Interviewer: The target is the bacterial toxin YoeB: MRNILFTPHAWEDYTYWQTQDKRTLKRINKLIEAVQRMPFEGIGKPEPLKENLTGYWSRRINDEHRLVYKAGDDVVTIVSTRFHYGK

The starting design is a 79-residue minibinder: EIKMSEEEINAEFVVITLDFELYRKIMRELRKIAKKKFKDEEALLKEVEKVAKKYGFRLGEAEFSDGGRNWVIIPANEN

Co-folded model of the target and the binder:
Amino acid sequence: MRNILFTPHAWEDYTYWQTQDKRTLKRINKLIEAVQRMPFEGIGKPEPLKENLTGYWSRRINDEHRLVYKAGDDVVTIVSTRFHYGK
Amino acid sequence: EIKMSEEEINAEFVVITLDFELYRKIMRELRKIAKKKFKDEEALLKEVEKVAKKYGFRLGEAEFSDGGRNWVIIPANEN
């Protein structure tokens, strides 16, 4: 089971959810647990990212927000738990 | 004219680094952008890119398969 590492930005997003929407935080926690076990498959429609984020993966938190992470052998690095979806 | 709040800047521009000190410096400068109004998005993005370049970072784009997009600020390695 891989360790979890938050970048500073991802941690600020995580604490934002704790004060603003605990239901979304619970969803994020379930996604992170799933990533620890099986980083490339499971809930949240995991997909590999391209271009500037090649090597990173995304899982769906809800319509607006994505969990973005990179899974190494021993560590999953969370780089975003929030995404402001604009058109 | 457009103006972004600090919350919108935090959500729209994901800074990818493990260096906490560097992150704080970049975010402090980005939050000053929240106090300004811009002619259009291009003008705002030029200011964001200027901040990124100041610290050895670059402004990049991330797109998801459903058409969602986000801006990323990542190290300007591999130039």

Where do they meet?

Designer: The binder's first strand and helix lie against target P8, H9 and E12, with the strand also reaching V79 and S80. Its second and third strands and nearby loops cover the target's stretch from E47 to L53, along with R66, F83 and Y85. These structures and binding effects may be plausible, but all are computed rather than measured. Each step is compared with the parent sequence, the best design so far.

Interviewer: The first step is N10H, in a binder loop where asparagine has a backbone hydrogen bond with target H9. What happens?

Designer: Predicted binding is much weaker. Histidine finds no lasting contact, and the binder's polar links to target R82 and H84 disappear. A ring may fit this loop poorly.

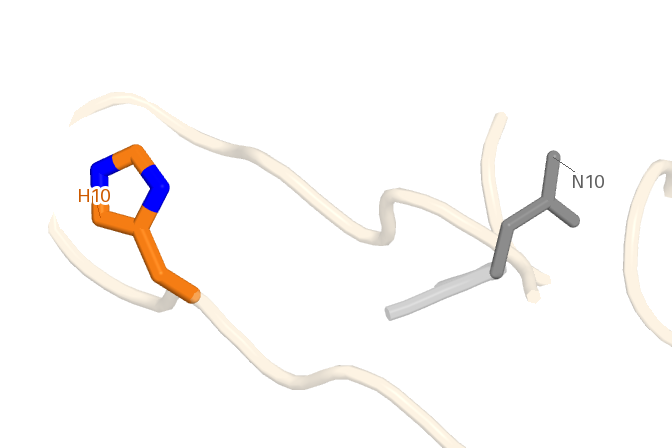
N10H, with the old side chain in gray and the new in orange; target residues, blue in the close-ups, are too distant to appear here. The close-ups each come from a single predicted structure, whose polar contacts are dashed; the description keeps to bonds found in a majority of the models.

Interviewer: What about F13R, in the first strand, where phenylalanine only grazes target H9?

Designer: It is far inferior by the score, and the model cannot place the binder reliably. So faint a contact doesn't explain that; perhaps a charge here disturbs the binder's own fold.

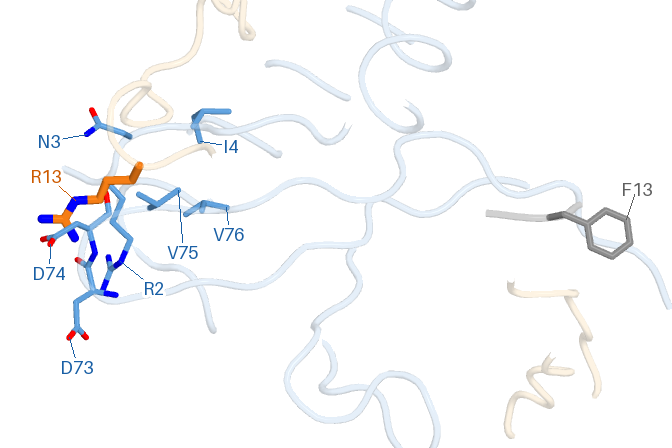
F13R overlaid on the parent's pose, near target N3, I4 and V75.

Interviewer: Next is E12L/F20E/M27E/R31K. Binder E12 hydrogen-bonds to target H84. In the helix, F20 rests on target P8, M27 brushes H9, and R31 forms a salt bridge with target E12.

Designer: Predicted affinity is about unchanged, so the parent sequence stays. The new leucine still touches target H84, and E20 still touches P8. The salt bridge goes, and binder E27 sits near the like-charged target E12. These changes may be minor, or may offset one another.

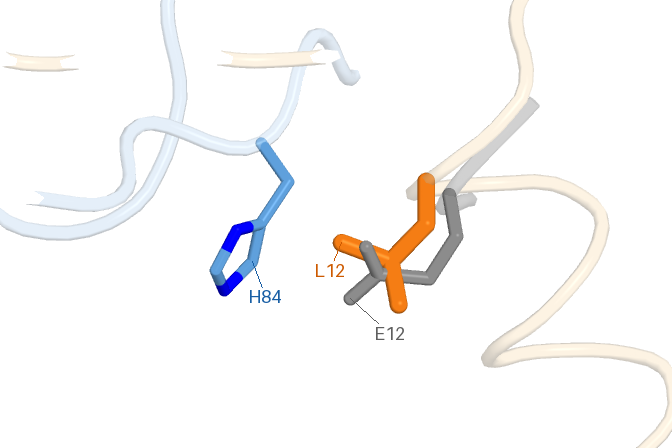
E12L beside target H84.

Interviewer: And L18Q? That loop leucine lies against target L5 and T7.

Designer: Predicted affinity increases, and this becomes the parent sequence. Glutamine keeps only the contact with target L5, so the contacts don't explain the gain. A polar side chain may be more comfortable at the edge of the interface.

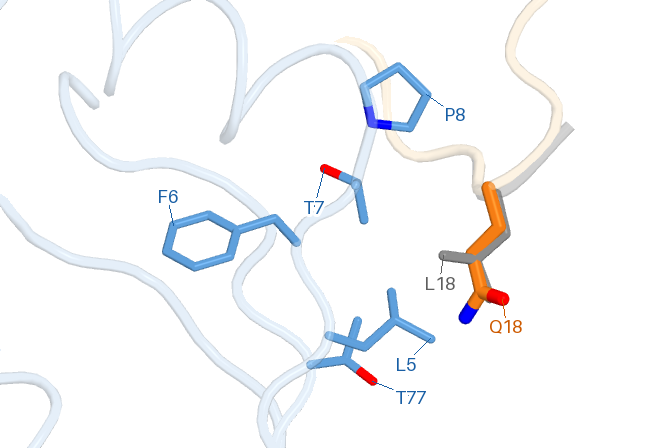
L18Q with target L5, T7 and P8.

Interviewer: What does E61P do in the second strand, where glutamate pairs backbone to backbone with target N52?

Designer: The binder is less likely to bind, by the model. One hydrogen bond to target N52 survives, but the backbone pairing goes, as does that between binder E63 and target K50. Proline has no backbone NH to donate, which may contribute.

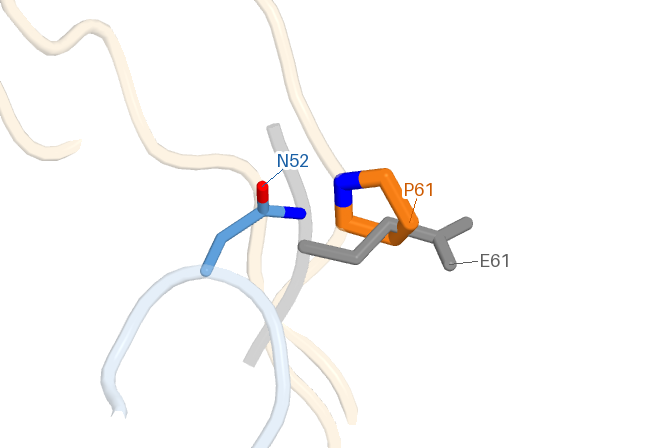
E61P next to target N52.

Interviewer: Take N70Q, in the third strand. Asparagine touches target F83 and H84 and hydrogen-bonds to the backbone of H84.

Designer: Predicted binding is weaker. Glutamine keeps those contacts, yet the second strand loses its backbone pairing with target K50 and N52. The extra length may nudge the sheet out of position.

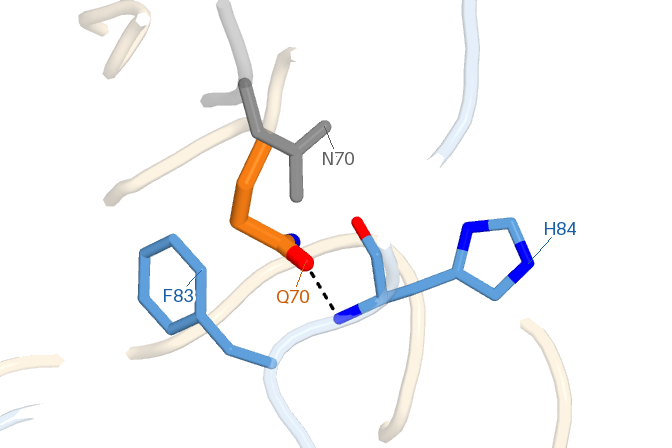
N70Q against target F83 and H84.

Interviewer: Now E12M/V14T/A62S/F64Q. Binder E12 bonds to target H84, V14 touches target H9, S80 and F83, and A62 meets L53 and F83. Binder F64 sits among target E47, L49, S58, R66, F83 and Y85.

Designer: Predicted affinity decreases sharply. Q64 retains only target L49 and Y85, T14 loses S80, and M12 hardly reaches H84. S62 gains a bond to target K50's backbone but loses F83. Reduced nonpolar packing is a likely cause, though no single edit can be blamed.

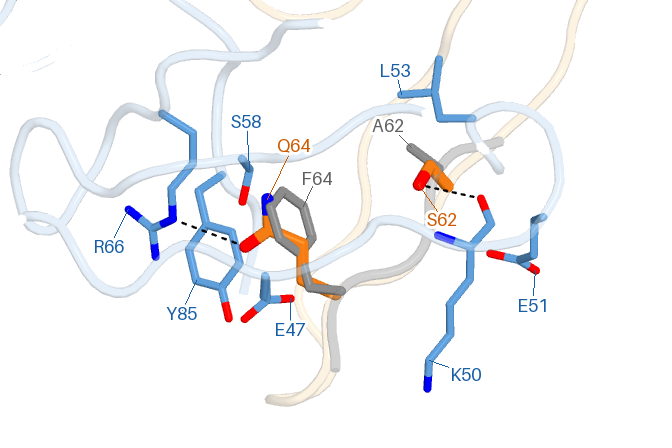
F64Q and A62S among target K50, L53, R66 and Y85.

Interviewer: What about A62E alone, replacing the methyl group that meets target L53 and F83?

Designer: By the score, it is far inferior. Glutamate hydrogen-bonds to the target backbone from K50 to L53, but sits near the negative E51 and loses F83. Binder links to target H9 and H84 also go. This spot probably prefers something small and nonpolar.

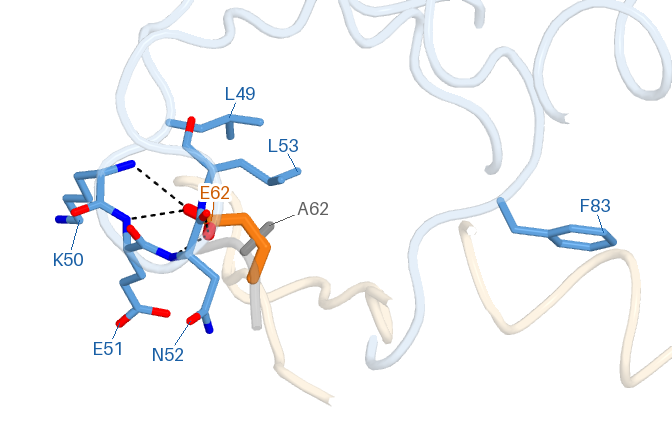
A62E with target K50, E51, L53 and F83.

Interviewer: Then comes M4F/F20E/M27K/E61Q. Binder M4 has no stable partner, F20 and M27 rest on target P8 and H9, and E61 pairs with target N52.

Designer: Predicted affinity decreases. F4 finds no partner either, E20 stays on target P8, and K27 only skims target E12. Q61 keeps a bond to target N52 but not the backbone pairing, and binder N10 and E12 lose their hydrogen bonds. The cost may be spread across these losses.

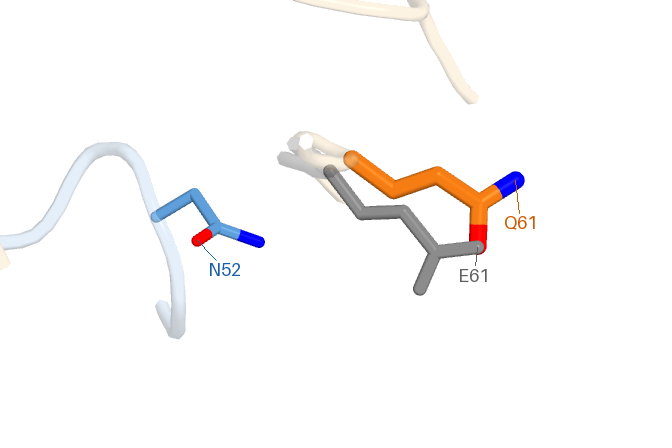
E61Q beside target N52.

Interviewer: How does F64E fare by itself? The ring it replaces reaches target L49, R66, F83 and Y85, among others.

Designer: The design is much less likely to bind, by the model, and has no dependable placement. Although target R66 offers an opposite charge, glutamate presumably cannot replace a broad ring among those hydrophobic neighbors.

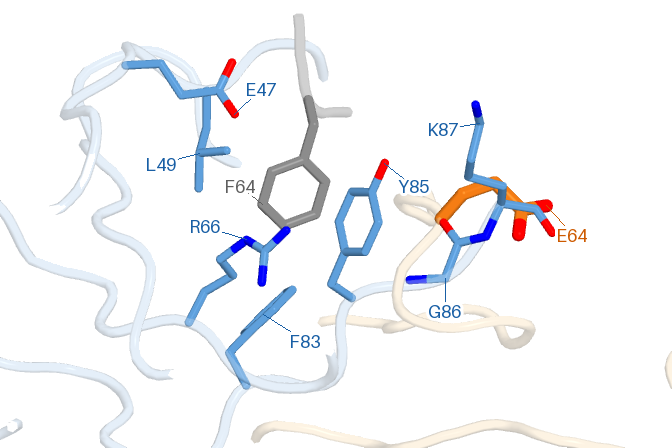
F64E overlaid on the parent's pose, near target L49, R66, F83 and Y85.

Interviewer: Consider F20M/E61Q/A62L/D66L. Binder F20 touches target P8, E61 pairs with N52, A62 meets L53 and F83, and D66 lies against and hydrogen-bonds to Y85.

Designer: Predicted binding is far weaker. M20 keeps target P8, while Q61 again loses the backbone pairing. L62 trades target F83 for L49, and L66 has only a backbone bond with Y85. Salt bridges to target R82 and E12 vanish too. Crowding at position 62 would fit, but it isn't isolated here.

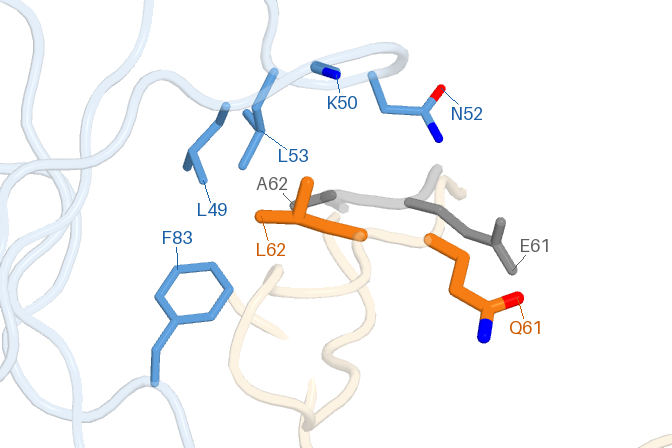
A62L and E61Q with target L49, N52, L53 and F83.

Interviewer: And G68M, in the third strand, where glycine scarcely meets target G86 and K87?

Designer: That is inferior by the score. Methionine reaches target E64, R66 and Y85, while binder N70 loses its packing against target H84. A nonpolar chain may be a poor match for these largely polar neighbors.

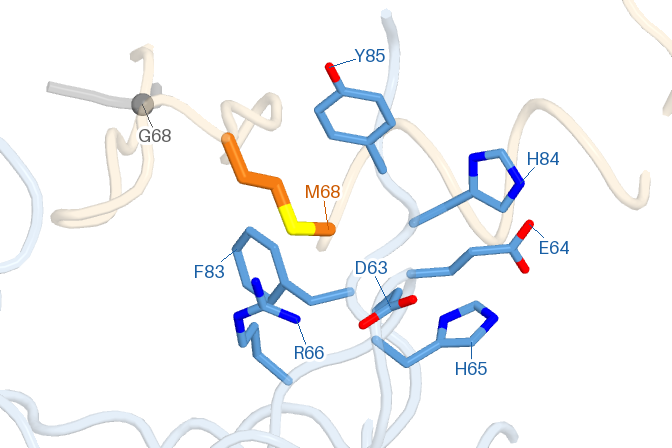
G68M near target E64, R66 and Y85.

Interviewer: Next is N10F/E63Q/S65A/I74V. Binder N10 bonds with target H9, and E63 pairs with target K50's backbone, close to the like-charged E51. Binder S65 hydrogen-bonds to target E47, and I74 touches N52.

Designer: There is a large decrease in predicted affinity. F10 lies against target H9, E12 and R82 but lacks the hydrogen bond. Q63 loses the pairing, A65 keeps only its backbone bond, and V74 hardly reaches target N52. The added packing apparently can't make up for the lost polar contacts.

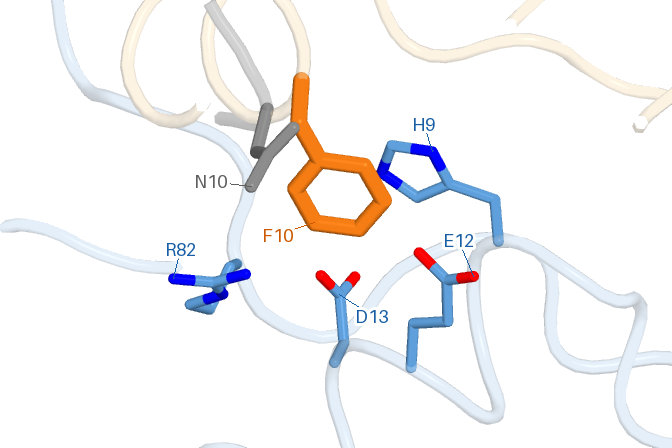
N10F among target H9, E12, D13 and R82.

Interviewer: What of V14A/I16N/F64W/D66T? Binder V14 and I16 cover target H9, V79, S80 and F83, F64 occupies the patch around L49 and R66, and D66 bonds to Y85.

Designer: By the model, this is far less likely to bind, and its position is too uncertain to read contacts from. Altering both hydrophobic patches together may leave no anchor, though tryptophan's own effect is unknown.

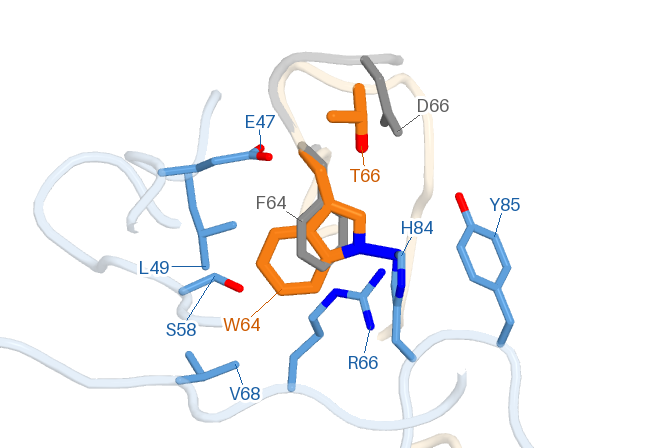
F64W and D66T with target L49, R66 and Y85.

Interviewer: Then F13I/E63K/S65A/R69I. Binder F13 grazes target H9, S65 bonds to E47, and E63 and R69 pair with the backbones of target K50 and G86.

Designer: Predicted binding is weaker. I13 still grazes target H9, A65 loses its side-chain bond, and I69 pairs with target Y85 instead. K63 removes the like charge near target E51 but loses the K50 pairing, which may matter more.

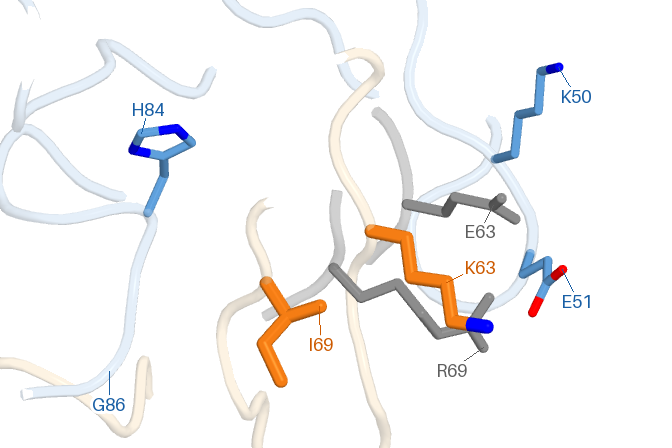
E63K and R69I near target K50, E51, H84 and G86.

Interviewer: How about Y23F/M27F/N70A/V72I? Binder Y23 lies on target P8 and H9 and hydrogen-bonds to target E12, while M27 touches H9. Binder N70 bonds to target H84's backbone, and V72 meets L53 and F83.

Designer: Predicted affinity decreases greatly. Both phenylalanines touch target H9 and I72 adds N52, but F23 and A70 cannot make the old side-chain hydrogen bonds. Binder E61 also loses its pairing. Those bonds may help hold the binder in register.

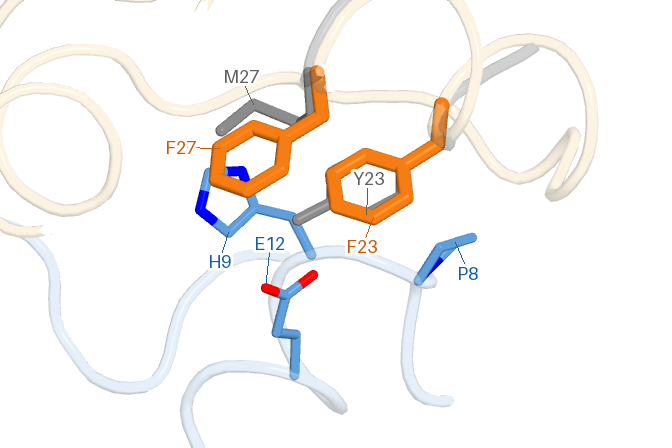
Y23F and M27F against target P8, H9 and E12.

Interviewer: Now E7D/A11S/F13Y/G68R. Binder E7 touches target Y16 and forms a salt bridge with R82. The other three make only faint contacts: A11 with target R82 and H84, F13 with H9, and G68 with G86 and K87.

Designer: This is superior by the score and becomes the parent sequence. D7 trades the salt bridge for a backbone bond with target R82, while S11 touches R82 and pairs with H84's backbone. R68 lies against and hydrogen-bonds to target Y85, and Y13 still only grazes H9. A closer polar fit along the target's tail may explain it, but the edits share the credit.

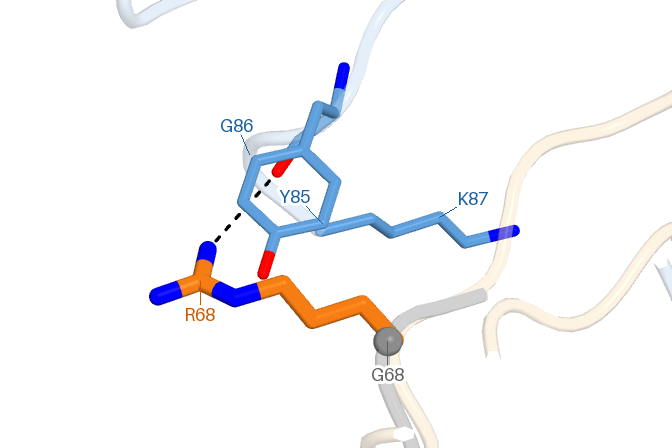
G68R beside target Y85, G86 and K87.

Interviewer: What follows from E8K/V14S/F20Y/R69I? Binder E8 forms a salt bridge with target R82, V14 touches H9, S80 and F83, F20 rests on P8, and R69 now just skims E51 and K87.

Designer: Predicted binding is much weaker. K8 loses the bridge, S14 barely reaches the target, and binder I16 loses target L53. Y20 keeps target P8, and I69 makes only faint contacts. The charge reversal and reduced packing are both plausible causes.

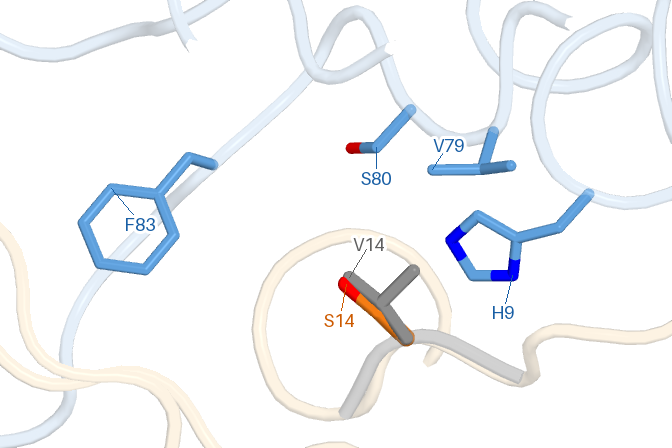
V14S with target H9, V79, S80 and F83.

Interviewer: And S11P/M27E/E61Q/R68G? Binder S11 and E61 pair with the backbones of target H84 and N52, M27 brushes H9, and R68 bonds to Y85.

Designer: It is far inferior by the score. P11 loses its pairing, G68 loses target Y85, and E27 has no stable partner, while binder R31's salt bridge also goes. Q61 keeps its pairing this time, so a looser hold on the target's tail seems the likelier cause.

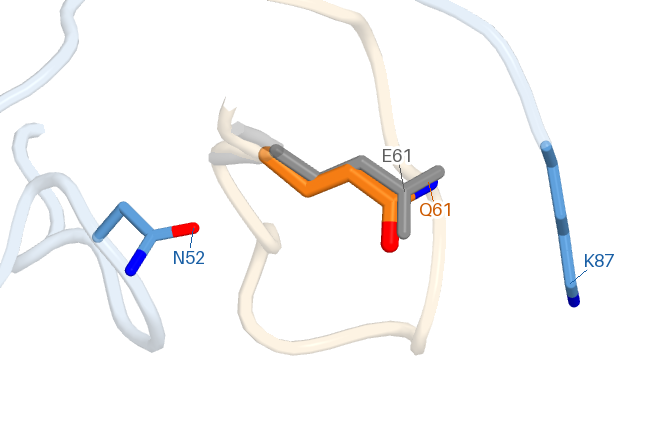
E61Q with target N52 and K87.

Interviewer: Which design comes out best overall?

Designer: The one carrying E7D/A11S/F13Y/L18Q/G68R. Its predicted binding is far stronger than the start's, and its modelled interface is confident: EIKMSEDEINSEYVVITQDFELYRKIMRELRKIAKKKFKDEEALLKEVEKVAKKYGFRLGEAEFSDGRRNWVIIPANEN

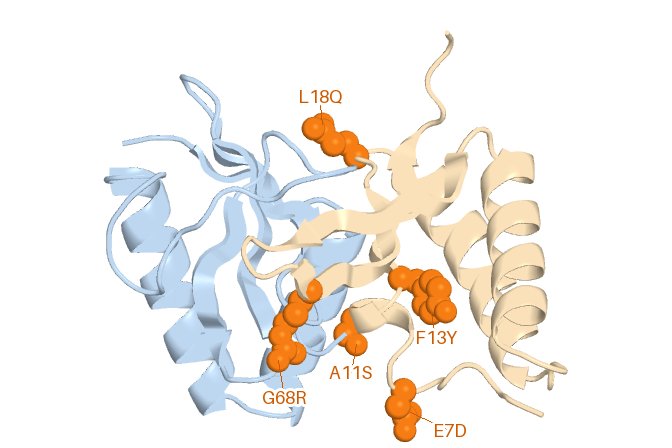
The final complex, with the target in pale blue, the binder in pale orange and side chains that differ from the start as orange spheres.

Interviewer: So what does this target want from a binder?

Designer: The predictions favor a nonpolar center around target L49, L53 and F83, with phenylalanine at binder position 64 and a small alanine at 62. Grouped edits also suggest keeping binder V14 and I16 hydrophobic.

Around that center, they favor backbone pairing from binder 61 and 63 to target N52 and K50, asparagine at binder 10 and 70, and glutamine at 18. With less certainty, they favor binder Y23 bonding to target E12, an acid at 8 facing R82, serine at 11 pairing with H84, and arginine at 68 against Y85.

They disfavor glutamate at binder 62 or 64, arginine at 13, a ring at 10, methionine at 68, and proline where the backbone pairs with the target. Extra contacts tend not to help predicted binding when they displace those that hold the strands in place.